# Designing a minibinder for a LysR family regulator

The target is a DNA-binding transcriptional LysR family regulator from Actinomycetes.

Target sequence: MNRSFTEETGAGIRLVRGDSPLAGVDTGEADAAVVRGDVPEGAKVRARRLSGERRVAAVARSAPLAARRVLDWAELAGHPLVVNTVTGTARPELWPPEARPQVRCTAGNVDEWVEAIAAGHGVGVAPEAVRRHAHPGVRYIRLKNAPEVPVHVVTPLDGAHPLAVRYAAAAERLLTAPGR

Starting binder: MQLTIGIQPDPTISDEELERVFKREAKKEGETDITSYKDDKGRLVLETTSLSLALFMIAYMSGLN

The predicted pose of the binder on its target:
Amino acid sequence: MNRSFTEETGAGIRLVRGDSPLAGVDTGEADAAVVRGDVPEGAKVRARRLSGERRVAAVARSAPLAARRVLDWAELAGHPLVVNTVTGTARPELWPPEARPQVRCTAGNVDEWVEAIAAGHGVGVAPEAVRRHAHPGVRYIRLKNAPEVPVHVVTPLDGAHPLAVRYAAAAERLLTAPGR
Amino acid sequence: MQLTIGIQPDPTISDEELERVFKREAKKEGETDITSYKDDKGRLVLETTSLSLALFMIAYMSGLN
Repeated sequence: MNRSFTEETGAGIRLVRGDSPLAGVDTGEADAAVVRGDVPEGAKVRARRLSGERRVAAVARSAPLAARRVLDWAELAGHPLVVNTVTGTARPELWPPEARPQVRCTAGNVDEWVEAIAAGHGVGVAPEAVRRHAHPGVRYIRLKNAPEVPVHVVTPLDGAHPLAVRYAAAAERLLTAPGR
Repeated sequence: MQLTIGIQPDPTISDEELERVFKREAKKEGETDITSYKDDKGRLVLETTSLSLALFMIAYMSGLN
């Protein structure tokens, strides 16, 4: 059993919930971060992948799409997209330039996002965990051929605190799915 | 000193649930030196000296259970 982090390192751990793209690592507010979604190309961070999550489609229960058991990622390009601009992991750039869905509606949080979908403003795409957010007017449908949502732990590329590097390594070892 | 870890959360989990889970898991580990609060930007902050508790909360907050 591990001794406390403070006993081994002389430091406490402060976890801060934040929705910014790199959760404060890029601004120096955080020594390390756990981020959901792609790390931007050229970001000055070292990233260690922890896992990937499947994506699901969210559709109005009243829509013809709700009768489907499975949707193909590519066919979503033919449907208007509802985007959660604050915490969402999906954006039109995930599709090829010639075959992207148009964003019809945006939302600032998951509650607004599901209500917009239930009202028929478009389809949603989210990590599978969104199934926890049940809504009687929305059906979640399995996607095939969709890119996963990656989850990474990141530290600054230059000047990372040594304890942040140790923490990131521990997270990689202990939170990566076993038996791959 | 404190090591600050930013976490982009699973948006379906409320701050209230995260605090409840934090306190529950700390009790299971016998960890009494924990703190939770909102910072000056309204963000939930969880503090602990336990690596295992911190990693559990990261997994829970990130949907990596």

All structures and binding effects described here are computed, not measured.

## The second helix and the strands

Trial 1 makes P9S, A54S and S62V in the binder. Loop residue P9 rests against target R17; in the second helix, A54 touches target I13 and S62 forms a backbone hydrogen bond with target R36. Together the mutations are predicted to boost binding, giving a new running best. S9 hydrogen-bonds to target R17, S54 to target Y167, and V62 lies against target R36 and V151. The added polar and nonpolar contacts could all contribute.

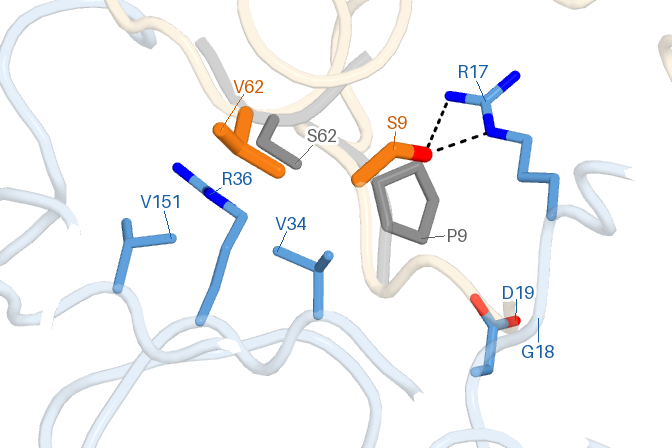
S62V and P9S near target R17, R36 and V151, with old side chains gray, new ones orange and target residues blue. Only one of the repeated predictions is pictured each time, with dashes for its possible hydrogen bonds; the text goes by what most predictions agree on, which may be fewer bonds.

Trial 2 combines M1K, R43K and I58Y. The N-terminal M1 touches target A11, H161 and L163, strand residue R43 meets target V16 and E29, and helical I58 nestles against target L15, V34 and Y167. This variant is less likely to bind, by the model. K1 keeps only its backbone bond, K43 loses the E29 salt bridge, and Y58 trades L15 for target L50 and L175. The tyrosine may fit this hydrophobic site poorly, though the effects cannot be separated.

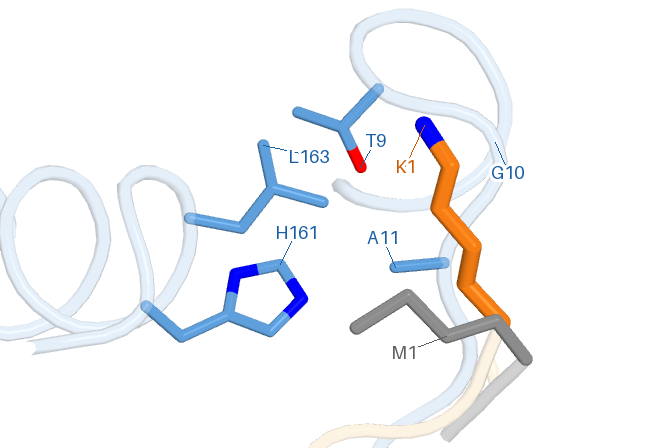
M1K beside target A11, H161 and L163.

Trial 3 tests Q2E in the first strand, where the glutamine leans on target R14. Predicted binding is essentially unchanged. Despite its complementary charge, E2 only grazes that arginine and forms no salt bridge.

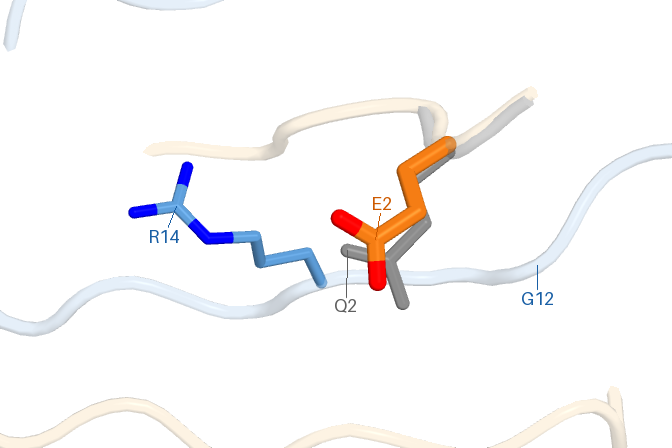
Q2E beside target G12 and R14.

Trial 4 pairs two strand mutations, T4Y and L44N. T4 touches target A30 and bonds through its backbone to target D31 and A32, while L44 pairs with the backbone of target R17. The model sees little difference. Y4 keeps its backbone bonds and reaches target R14 and V16, but N44 loses its pairing, so gain and loss may cancel.

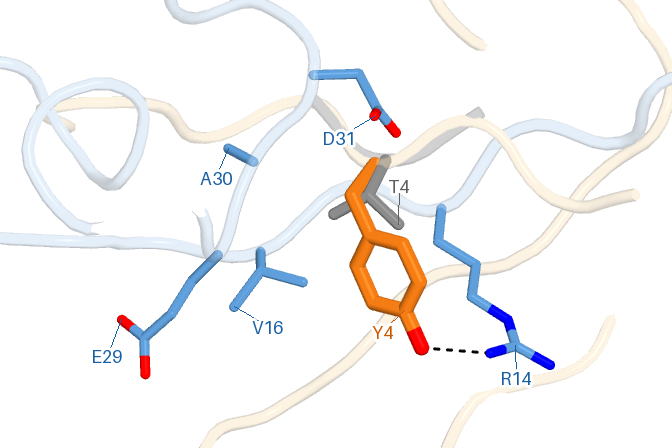
T4Y among target R14, V16 and A30.

Trial 5 brings I7V, L18I and V62T. Strand residue I7 contacts target L15, L18 in the first helix touches target R17, and V62 meets target R36 and V151. Predicted binding holds steady. V7 loses L15 but stays paired with the target backbone, I18 keeps R17, and T62 exchanges V151 for a backbone bond to R36. These conservative changes seem tolerated.

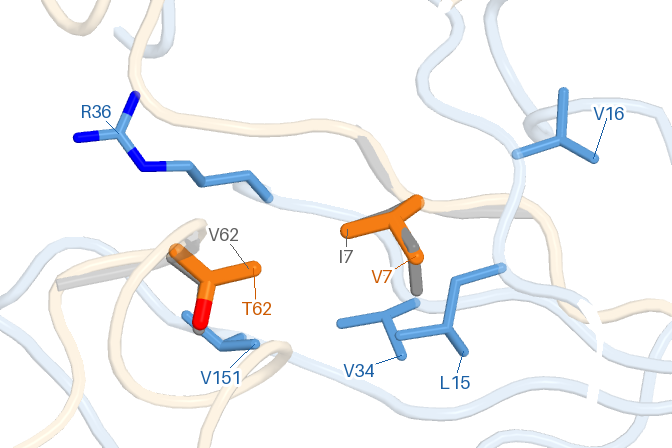
I7V and V62T with target L15, R36 and V151.

## Around target R17 and the hydrophobic patch

Trial 6 takes L18I alone, at the leucine touching target R17. Again the prediction hardly moves. Isoleucine makes the same contact, suggesting that either branching pattern suits this spot.

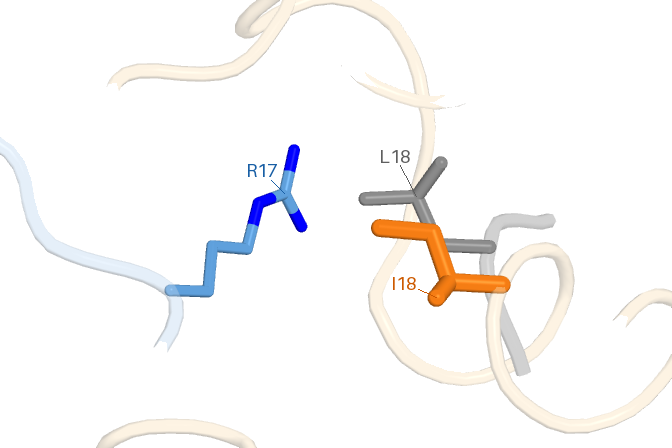
L18I against target R17.

Trial 7, R43M, replaces the strand arginine that touches target V16 and forms a salt bridge with target E29. The variant is about as likely to bind, by the model. Methionine makes only glancing contact, so that salt bridge appears dispensable.

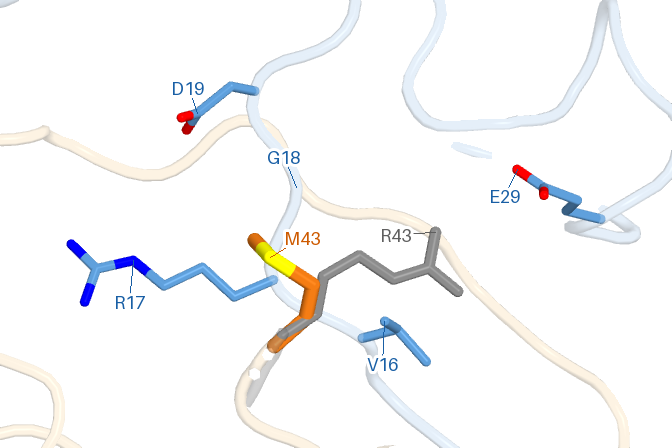
R43M near target V16 and E29.

Trial 8 makes R43E, L44P and L64I. R43 contacts target V16 and E29, L44 pairs with target R17, and L64, in the C-terminal tail, touches target S51 and L175. No clear change in binding is predicted. E43 loses the arginine's contacts, and P44, lacking an amide hydrogen, touches R17 without pairing. I64 settles on target L50 and S51, plausibly preserving the tail's hydrophobic role.

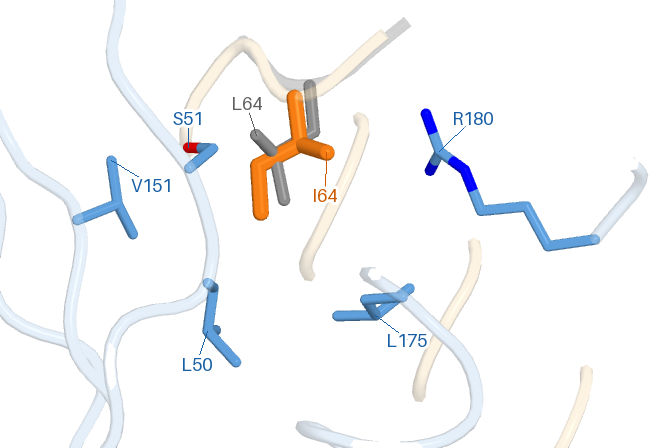
L64I near target L50, S51 and L175.

Trial 9 combines I13N, L44F and I58R. The binder's loop residue I13 touches target R132 and, like L44, bonds through its backbone to target R17; I58 sits among target L15, V34 and Y167. The set is predicted to diminish binding. Both backbone bonds survive and F44 adds contact with R17, but N13 loses R132 and R58 retains only V34. A charge in this nonpolar patch is the likeliest cost, although it is not isolated.

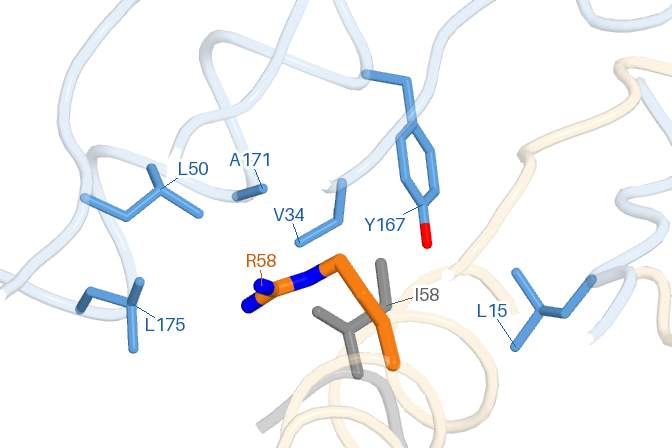
I58R among target L15, V34 and Y167.

Trial 10 tests Q8L. This loop glutamine hydrogen-bonds to the backbone of target S20, P21 and R36. The computed outcome is about level. Leucine lies against target D19, S20, P21 and V35, with backbone bonds to target V34 and R36, perhaps compensating for the lost side-chain bonds.

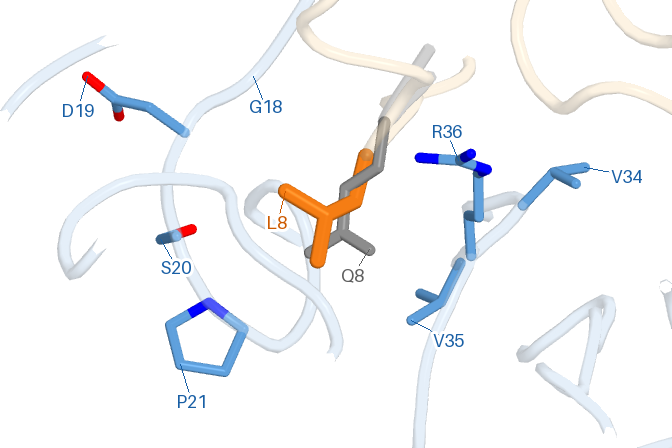
Q8L beside target S20, P21, V35 and R36.

## The chain ends and nearby loops

Trial 11 makes M1H, L3I and T48Y. M1 touches target A11, H161 and L163; strand residue L3 contacts a cluster including target F5, L163 and Y167; and T48, in the third strand, pairs with target I13. Predicted binding stays much the same. H1 keeps A11, I3 retains most hydrophobic neighbors, and Y48 adds contact with target I13 and L15. The backbone pairing persists throughout, which may explain the tolerance.

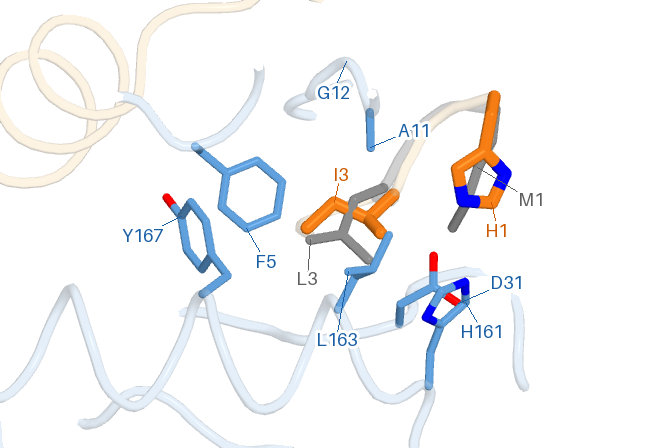
L3I and M1H near target F5, A11, L163 and Y167.

Trial 12 introduces G63H in the tail, where glycine has no consistent target contact. By the model, this design is more likely to bind, and it becomes the running best. H63 reaches target A129, and binder L64 adds target L50. Although some binder contacts with target R17 and R132 disappear, replacing flexible glycine probably helps seat the tail.

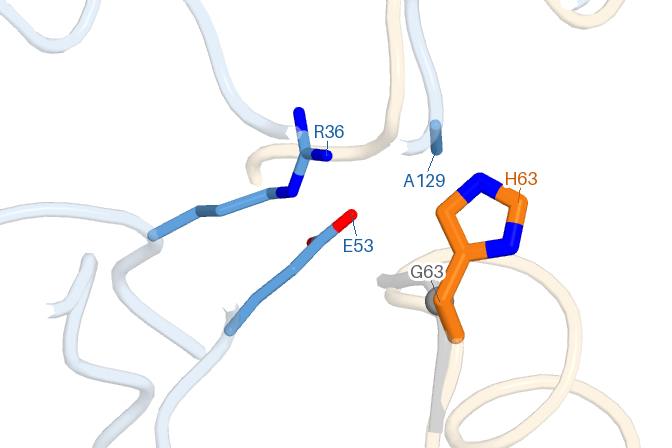
G63H near target R36, E53 and A129.

Trial 13 revisits L18I on this background, with the leucine still against target R17. The prediction is effectively unchanged. I18 preserves that contact, again behaving as an equivalent side chain.

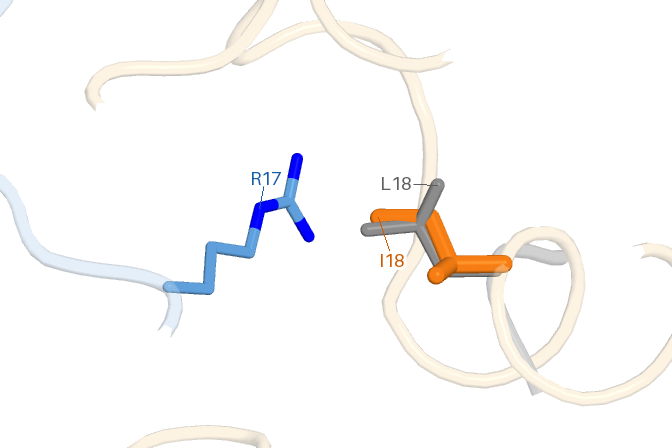
L18I beside target R17.

Trial 14 changes the tail with H63E and L64P. H63 touches target A129, and L64 lies against target L50, S51 and L175. The pair is predicted to diminish binding. E63 only brushes target E53, a like charge, while P64 moves to target E53 and A129. Losing the leucine's seat and the histidine's contact could both matter.

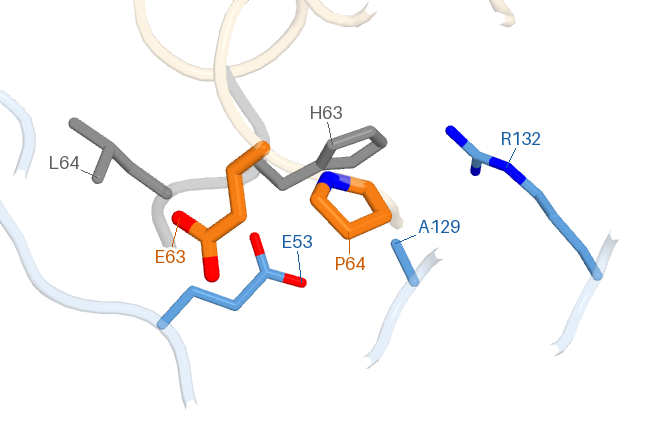
L64P and H63E near target E53, A129 and R132, with the old binder laid onto the new pose.

Trial 15 combines L18P, L46M and L64K. L18 touches target R17, strand residue L46 pairs with target L15, and L64 contacts target L50, S51 and L175. The model rates this variant less likely to bind. M46 keeps its pairing and adds side-chain contact, but P18 scarcely reaches R17 and K64 leaves for target R132. Proline may disturb the first helix, and lysine seems ill suited to the leucine's site.

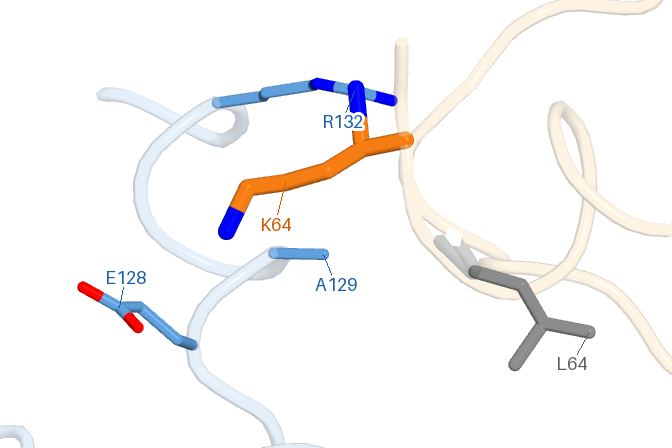
L64K near target E128, A129 and R132, with the old binder laid onto the new pose.

Trial 16 tests M1P. The terminal methionine now touches target H161 and pairs with the backbone of target G12. Binding is predicted to stay about the same. Proline keeps only the backbone bond, suggesting that this side chain contributes little.

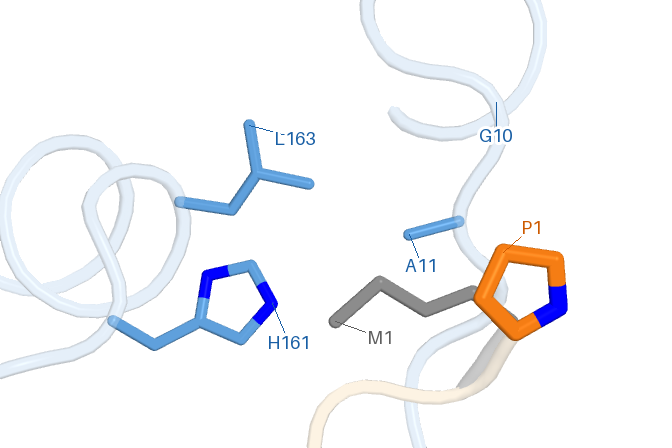
M1P near target A11, H161 and L163.

Trial 17 joins Q2E with S14T, in the loop before the first helix. Q2 now only skims target G12, R14 and D31, and S14 just brushes target R17. The pair is predicted to boost binding and is carried forward. Both new side chains remain marginal, though binder T12 gains a hydrogen bond to target R132. Direct contacts do not explain the gain; Q2E alone was neutral on an earlier background, but S14T is never tested alone.

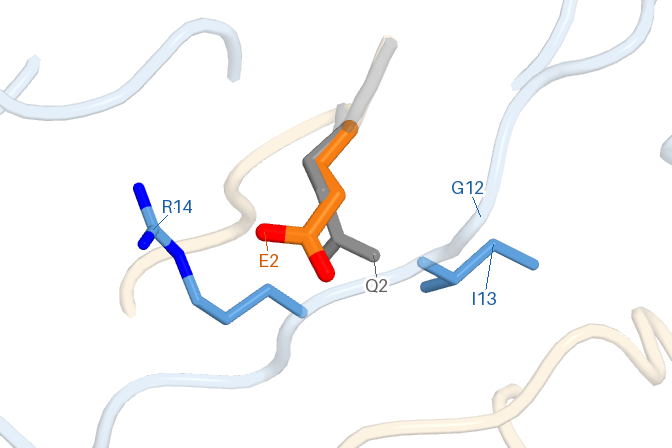
Q2E beside target G12, I13 and R14.

## What the target wants

The best design carries Q2E, P9S, S14T, A54S, S62V and G63H. By the model, it is far more likely to bind than the starting binder, and its interface is predicted with confidence.

Final binder: MELTIGIQSDPTITDEELERVFKREAKKEGETDITSYKDDKGRLVLETTSLSLSLFMIAYMVHLN

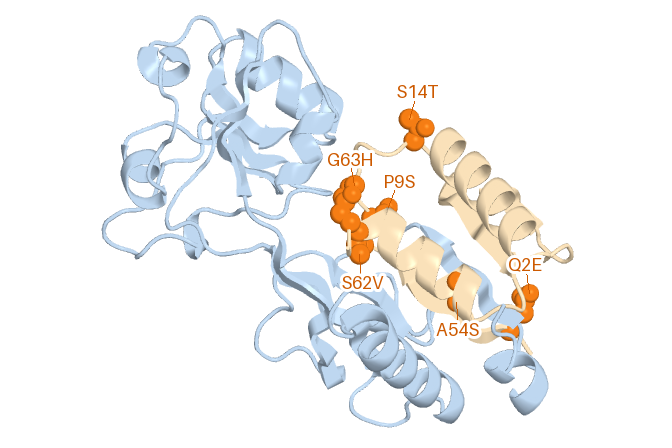
The final complex, with the target pale blue, the binder pale orange and side chains that differ from the start as orange spheres.

The predictions favor an interface built on strand pairing. Binder residues 1–8 bond to the target backbone along G12–G18 and D31–V34, while binder residues 44–48 pair along target I13–R17. Many side-chain changes here are tolerated, including loss of the charge at binder position 43.

Around target Y167, the favored design places hydrophobic side chains at binder positions 3, 5, 51, 55 and 58, although 5, 51 and 55 are never varied. Small hydroxyl groups at binder positions 9 and 54 bond to target R17 and Y167, and valine or threonine suits position 62. Binder D15 and E17, also unvaried, form salt bridges with target R17 and R132.

In the binder's tail, the predictions favor histidine over glycine at 63, the only gain traced to a single mutation, and an aliphatic residue at 64 against target L50 and S51. They argue against tyrosine or arginine at 58, glutamate at 63, proline or lysine at 64, and proline at 18, with the caution that each of these appears only alongside other mutations.